The target is a DUF2188 domain-containing protein from Luteibacter.

Target sequence: MSTSSRHMRIYVMHPPEPGADWAVRVDASRPQRFRLEREALTYALRQARINNEAGFKVELRVEDDHGHWRAVAL

Starting nanobody, numbered sequentially like the target: QVQLVESGGGLVQAGGSLRLSCAASGFTSSKYDMYWYRQAPGKEREWVAAIGRRGGGSEYADSVKGRFTISRDNAKNTVYLQMNSLKPEDTAVYYCYVLGRREYWGQGTQVTVSA

The two are predicted to dock like this:
């Protein structure tokens, strides 16, 4: 038996309003907050690599300052 | 002030369906990821579903995937959870959640699924 495809998404979320933090949501988890964009991106990329090594096909999505999502090639 | 109000819970037989609503006020919900969590008696609150802001897509816990559907109606500032093929194991208080400048939780709505 095999789960031939295990997928997850990681979301890097732009602050939704002035004064709010960056956030990263890894699939099912509560968002983790970060003060700086680079901290959020570093965390998200690390989580993507960890989960990819664990057998997931990981999609990293990044929100821009207009609220649009784009997929980022890993 | 931010407020989340859940409704639509109730008693239903196994195999049945319910639709929960989370009415948001004090903020524009379409700008935020919105979440459903649930808590069964004696257990920790667990994530059920999420819907991304501005078309960010939906995610589900493995235990509900294929049975539950999260959606939103931006004109009504409301998020929904359609629950189909309900099982006694789905019995819990269901909470709406958003992360804005801080975490906000609704008061919860009870769902009870009888065998």
């Amino acid at each position: 038996m095999s789960t031939s495809s295990r997928h997850m998404r990681i979301y890097v979320m732009h602050p939704p309003e002035p004064g709010a933090d960056w956030a990263v949501r890894v699939d099912a988890s509560r968002p983790q907050r970060f003060r700086l964009e680079r901290e959020a991106l570093t965390y998200a990329l690390r989580q993507a690599r960890i989960n990819n090594e664990a057998g997931f096909k990981v999609e990293l999505r990044v929100e821009d300052d207009h609220g649009h999502w784009r997929a980022v090639a890993l | 002030q931010v407020q989340l109000v859940e409704s639509g819970g109730g008693l239903v037989q196994a195999g049945g369906s319910l639709r929960l609503s989370c009415a948001a006020s004090g903020f524009t919900s379409s700008k935020y990821d919105m979440y459903w969590y649930r808590q069964a008696p004696g257990k920790e609150r667990e994530w059920v579903a999420a819907i991304g802001r501005r078309g960010g897509g939906s995610e589900y816990a493995d235990s509900v995937k294929g049975r539950f559907t999260i959606s939103r109606d931006n004109a009504k500032n409301t998020v929904y959870l359609q629950m189909n093929s309900l099982k006694p194991e789905d019995t819990a208080v269901y909470y709406c959640y958003v992360l804005g400048r801080r975490e906000y939780w609704g008061q919860g709505t009870q769902v009870t699924v009888s065998a």

All structures and binding effects here are predicted; none were measured.

## Variant 1

Q: Is R53S+G56A+G100V predicted to compromise binding relative to the starting design, our current lead?

A: Yes, and no reliable pose emerges. In the lead, CDR2's R53 forms a salt bridge with target E63 and hydrogen-bonds to the target's H14 backbone, while both glycines contribute little contact. Short, neutral serine cannot make that bridge, a plausible but unproven cause.

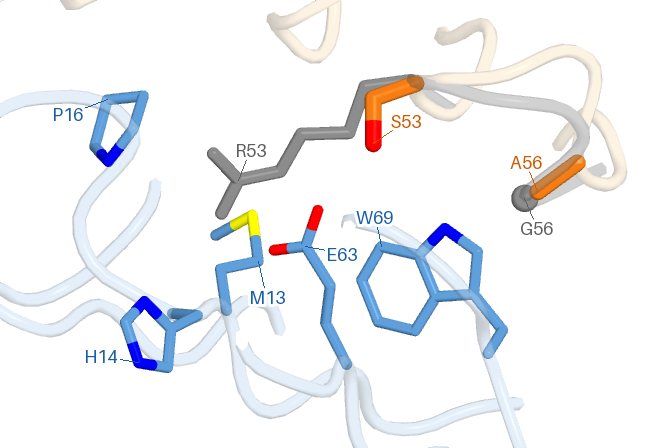
R53S and G56A overlaid on the earlier pose near target H14, E63 and W69, with old side chains gray, new ones orange and target residues blue. These views use one predicted model apiece and draw its polar contacts as dashes; the description keeps to bonds found in a majority of the models.

## Variant 2

Q: Would swapping the current lead for Y32L+D33E+Y97F improve predicted binding?

A: No, it is a setback, with no dependable pose. CDR1's Y32 rests on target P16 and hydrogen-bonds to target E17, a bond leucine's side chain cannot make. Binder D33 only grazes the target and Y97 meets target P31, so blame may be shared.

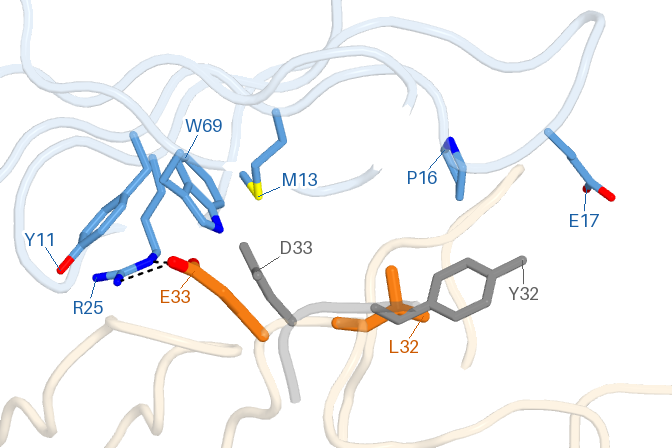
D33E and Y32L near target M13, P16, E17 and W69.

## Variant 3

Q: Suppose Y35W+R53K were introduced. What would happen to binding?

A: Little change is predicted, so the lead stays. Binder W35 trades tyrosine's hydrogen bond to target R25 for broader packing on target M13, R25 and P31. Binder K53 keeps the bridge to target E63 but loses the backbone bond, and framework W105 leaves target R30. Gains and losses may cancel.

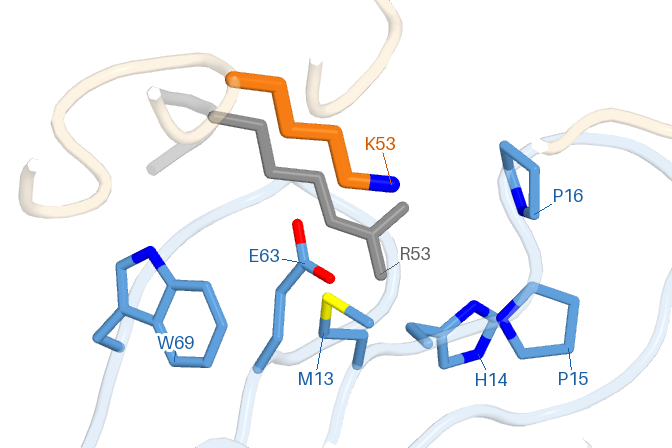
R53K near target H14 and E63.

## Variant 4

Q: Is R53N+R101Y predicted to bind worse than the current lead?

A: Yes, and its placement is uncertain. Both substitutions remove a positive charge beside a target glutamate: binder R53 pairs with E63, and CDR3's R101 lies against E17. Either loss could matter.

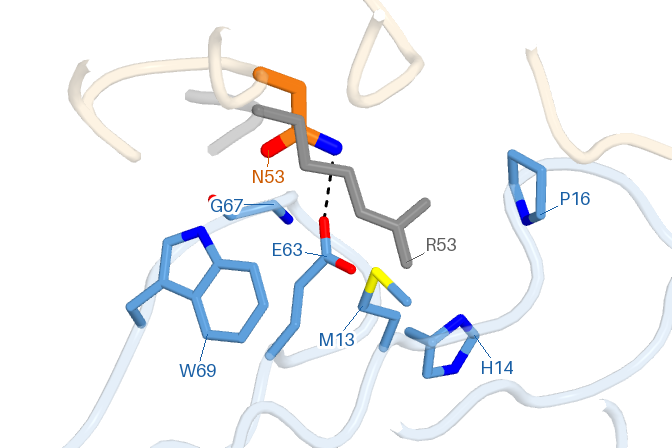
R53N near target H14 and E63.

## Variant 5

Q: What would you expect R53K+L99M to do to binding strength?

A: Probably weaken it; the model settles on no clear pose. CDR3's L99 sits against target P31 and R33, where flexible methionine may fit less snugly. Lysine was tolerated in variant 3, which casts suspicion on L99M, although Y35W may have compensated there.

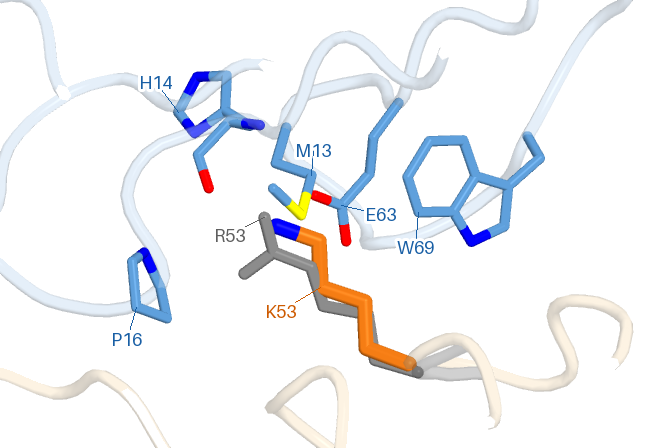
R53K overlaid on the earlier pose near target H14 and E63.

## Variant 6

Q: Does Y32R+G56A compromise predicted binding?

A: No, it roughly matches the lead, which is retained. Binder R32 still packs on target P16 and replaces the hydrogen bond to target E17 with a salt bridge. Binder A56, like glycine, only brushes target W69.

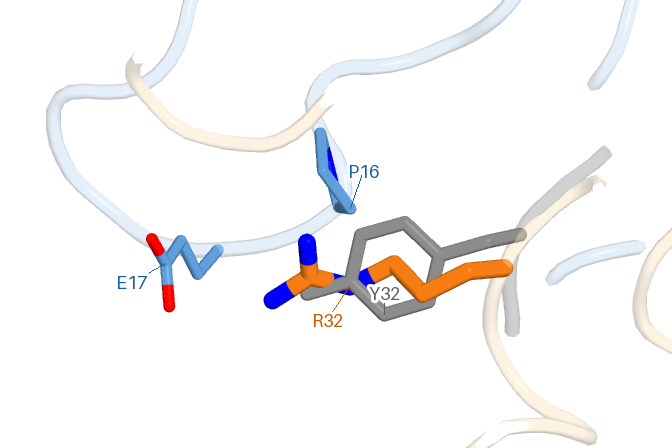
Y32R beside target P16 and E17.

## Variant 7

Q: Would switching to R53F+E59W+L99Q improve predicted binding?

A: No, it is a setback, without a trustworthy pose. CDR2's E59 bridges to target R9 and hydrogen-bonds to target Y11. Aromatics at binder positions 53 and 59 remove charge pairing, while glutamine makes position 99 polar. Their effects cannot be separated.

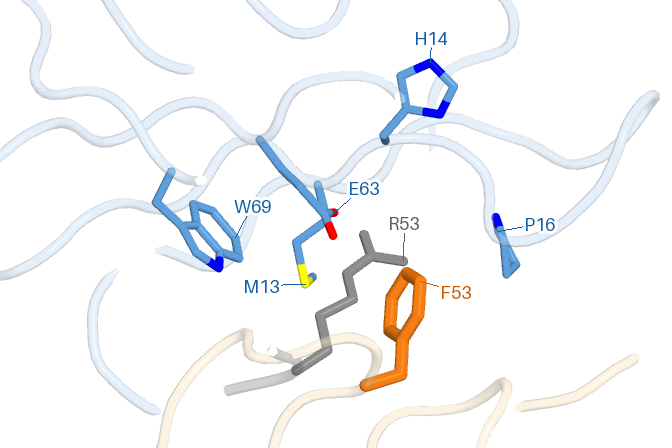
R53F near target H14 and E63.

## Variant 8

Q: Suppose the binder carried E59Y+Y97N+R101S. How would binding respond?

A: It would probably weaken, and no convincing complex is modelled. Tyrosine cannot supply the acid facing target R9, while the smaller residues at binder positions 97 and 101 may fall short of target P31 and E17.

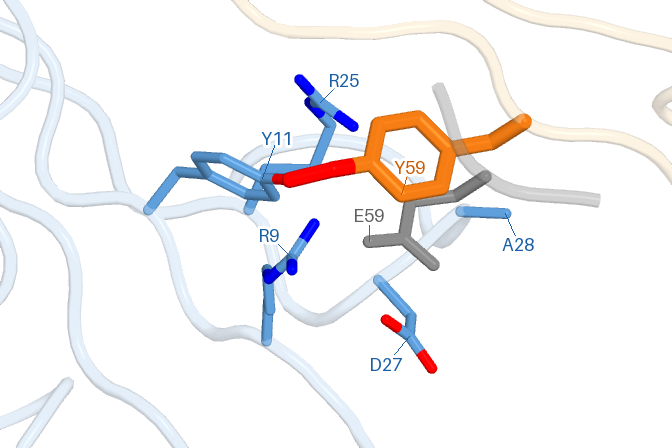
E59Y near target R9, Y11 and R25.

## Variant 9

Q: Is D33T+G57L+E59D predicted to bind worse than the current lead?

A: No, it is far better and becomes the lead. Binder T33 packs on target M13, which aspartate only skimmed, and L57 reaches target Y11 and W69, where glycine made no lasting contact. Binder D59 keeps its links to target R9 and Y11 and adds a bridge to target R25. Binder R53's backbone partner shifts from target H14 to D64. Both hydrophobic cover and charge pairing plausibly help.

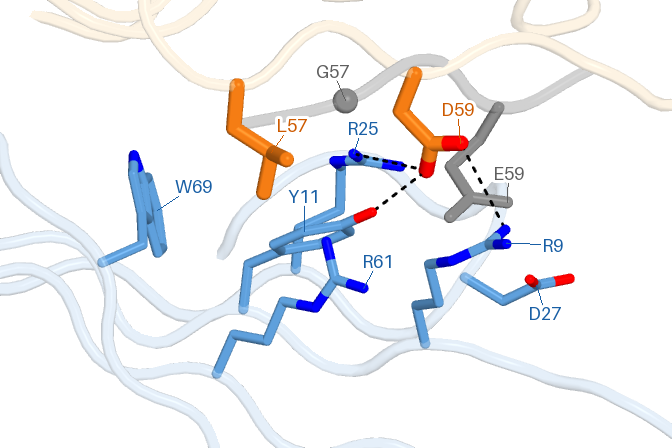
E59D and G57L near target R9, Y11, R25 and W69.

## Variant 10

Q: What would you expect G52F+R54G to do to binding?

A: The prediction is much stronger binding, so both substitutions are carried forward. CDR2's F52 lays a ring against target Y11, M13 and W69, hydrophobic surface that glycine left unused. R54G gives up a hydrogen bond to the target's H66 backbone but may let the loop adjust. Binder K31 also gains contact with target E17, and Y60's backbone bonds to target R9. The ring is the likelier contributor, though it is not tested alone.

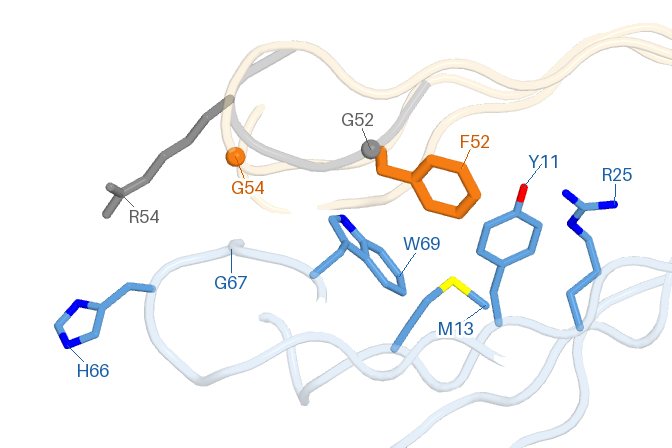
G52F and R54G near target Y11, M13, H66 and W69.

## Variant 11

Q: Does K31S+R102S+E103D compromise predicted binding relative to the current lead?

A: Yes. CDR3's E103 bridges to target R30, but the shorter aspartate hardly reaches it, and binder Y97 loses that arginine too. Binder S31 gives up contact with target E17, while position 102 stays marginal. The broken bridge is a reasonable suspect.

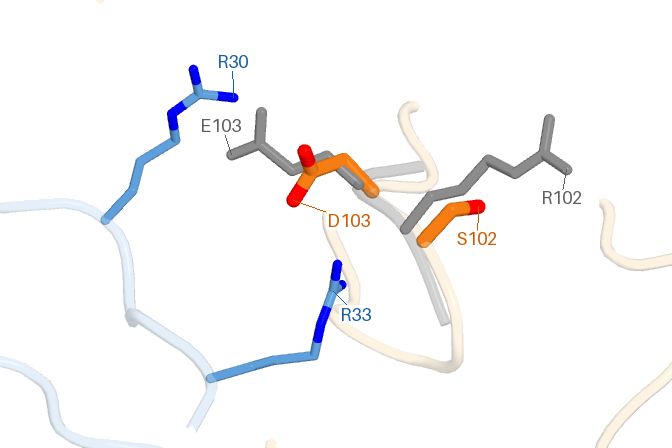
E103D and R102S near target R30 and R33.

## Variant 12

Q: Would swapping the current lead for L57V+G100P improve predicted binding?

A: No, it is a large setback. Binder V57 loses leucine's contact with target W69, apparently being too short. Binder P100 adds little and may distort CDR3. Binder K31 and E103 also lose packing on target E17 and R30, respectively.

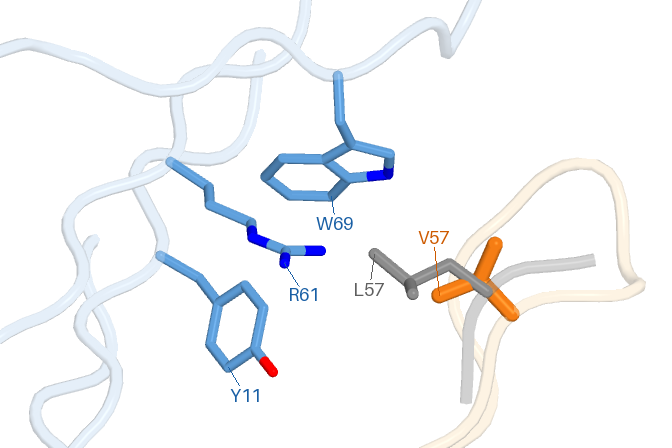
L57V near target Y11 and W69.

## Variant 13

Q: Suppose D59E+L99F were introduced. What would happen to binding?

A: It would probably weaken sharply. Binder E59 holds target R9 and Y11 but drops the bridge to R25, and binder T33 and F52 lose target M13. Binder F99 additionally reaches target A23, and R101 bridges to target E17, yet these gains evidently do not compensate.

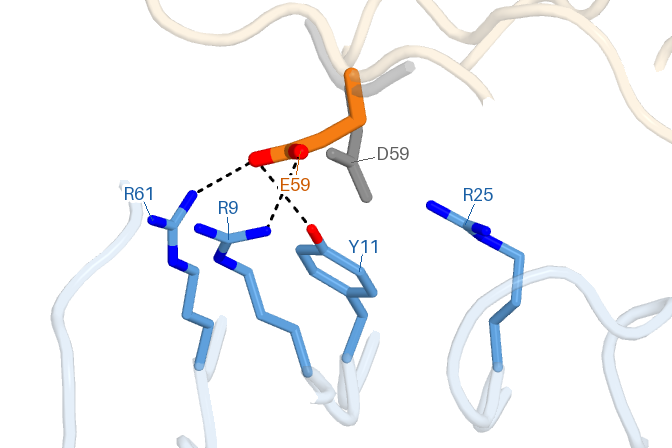
D59E near target R9, Y11 and R25.

## Variant 14

Q: Is F52L+D59N predicted to bind worse than the current lead?

A: Yes, far worse. Binder N59 hydrogen-bonds to target Y11 and R25 but, being neutral, forms no salt bridges. Binder L52 retains target Y11 and W69 but misses M13, as T33 now does. Both charge and ring size may matter.

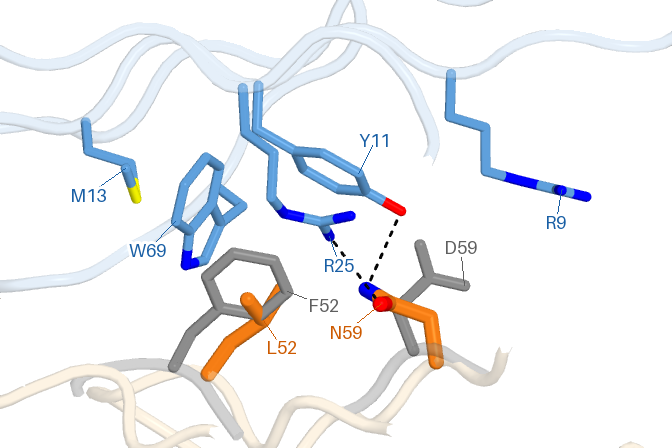
D59N and F52L near target R9, Y11, M13, R25 and W69.

## Variant 15

Q: What would you expect T33I+Y35L+D59L to do to binding?

A: Probably weaken it greatly, leaving no credible pose. Leucine at binder position 59 puts a nonpolar group where aspartate paired with target R9 and R25. Y35L removes the ring against target R25 and P31, and T33I might crowd target M13.

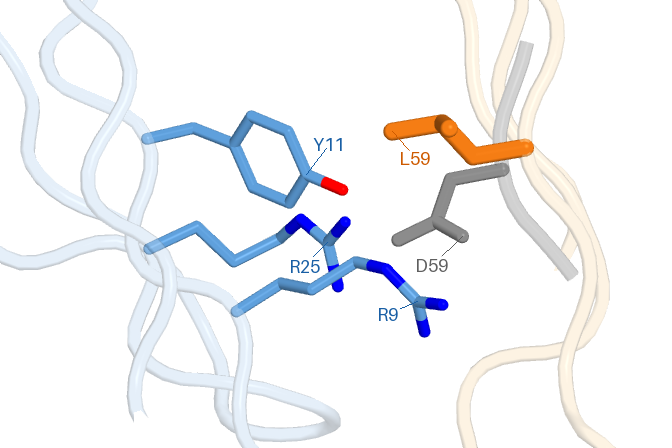
D59L near target R9, Y11 and R25.

## Variant 16

Q: Does Y32E+Y35I+E103R compromise predicted binding?

A: Yes, severely, and the pose is unresolved. On the lead's geometry, binder E32 would face target E17 and binder R103 would face target R30, both likely repulsive. Y35I also removes an aromatic contact.

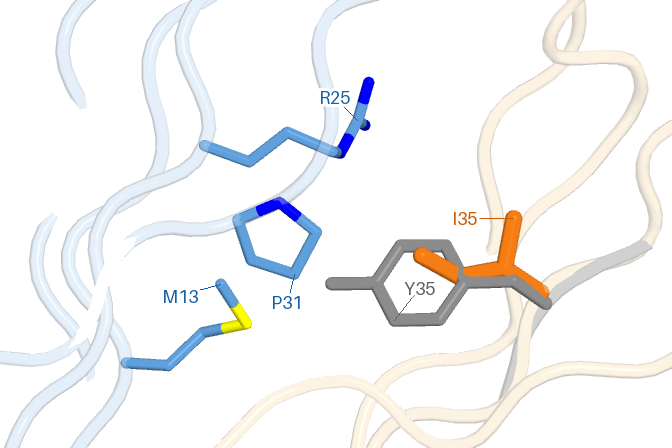
Y35I overlaid on the earlier pose near target M13, R25 and P31.

## Variant 17

Q: Would switching to S29F+K31S improve predicted binding?

A: Yes, and it becomes the lead. Binder S31 packs on target P16 instead of lysine's partner E17, which binder Y32 now packs against. Binder position 29 makes no persistent target contact either way, so contacts do not explain its role; it might shape CDR1. K31S also appeared in the weaker variant 11, so it is no guarantee of improvement.

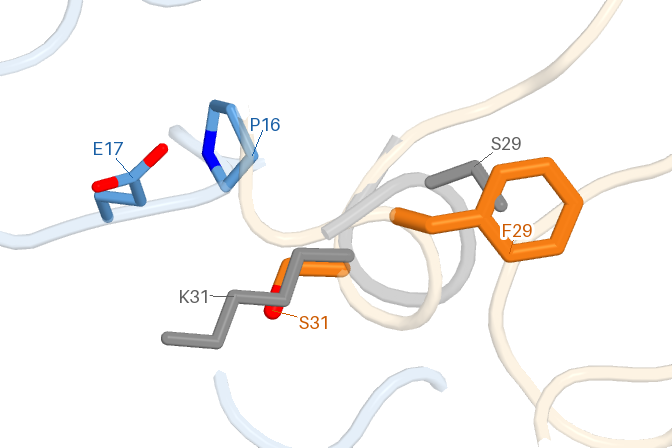
K31S and S29F near target P16 and E17.

## What the target wants

The best design overall carries S29F+K31S+D33T+G52F+R54G+G57L+E59D and is predicted to bind far better than the start, with a confidently modelled interface.

Final sequence: QVQLVESGGGLVQAGGSLRLSCAASGFTFSSYTMYWYRQAPGKEREWVAAIFRGGGLSDYADSVKGRFTISRDNAKNTVYLQMNSLKPEDTAVYYCYVLGRREYWGQGTQVTVSA

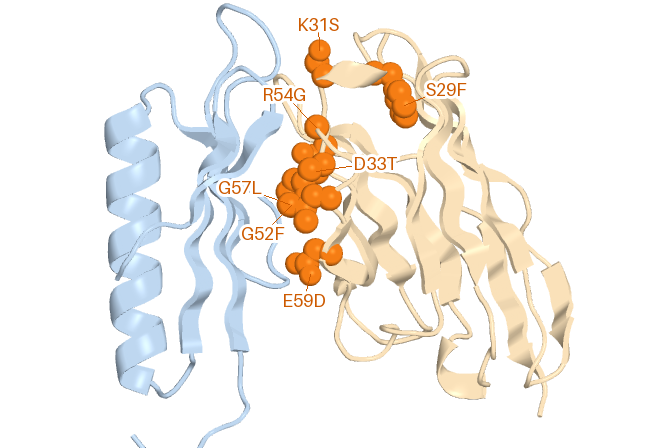
The final complex, with the target pale blue, the binder pale orange and side chains that differ from the start as orange spheres.

The predictions favor hydrophobic cover over target Y11, M13 and W69, supplied by a ring at binder position 52, leucine at 57 and threonine at 33. Around this patch they favor matched charges: aspartate at binder 59 for target R9 and R25, a positive side chain at 53 for target E63, and the longer glutamate at 103 for target R30.

They also favor keeping an aromatic at binder 35 against target R25 and P31, leucine at 99 against target P31 and R33, and a hydrogen-bond donor such as tyrosine at 32 for target E17.

Since every variant combines substitutions, these preferences are inferences. They argue against neutralizing the paired charges, placing like charges opposite each other, or shortening the side chains at binder positions 52, 57 and 103.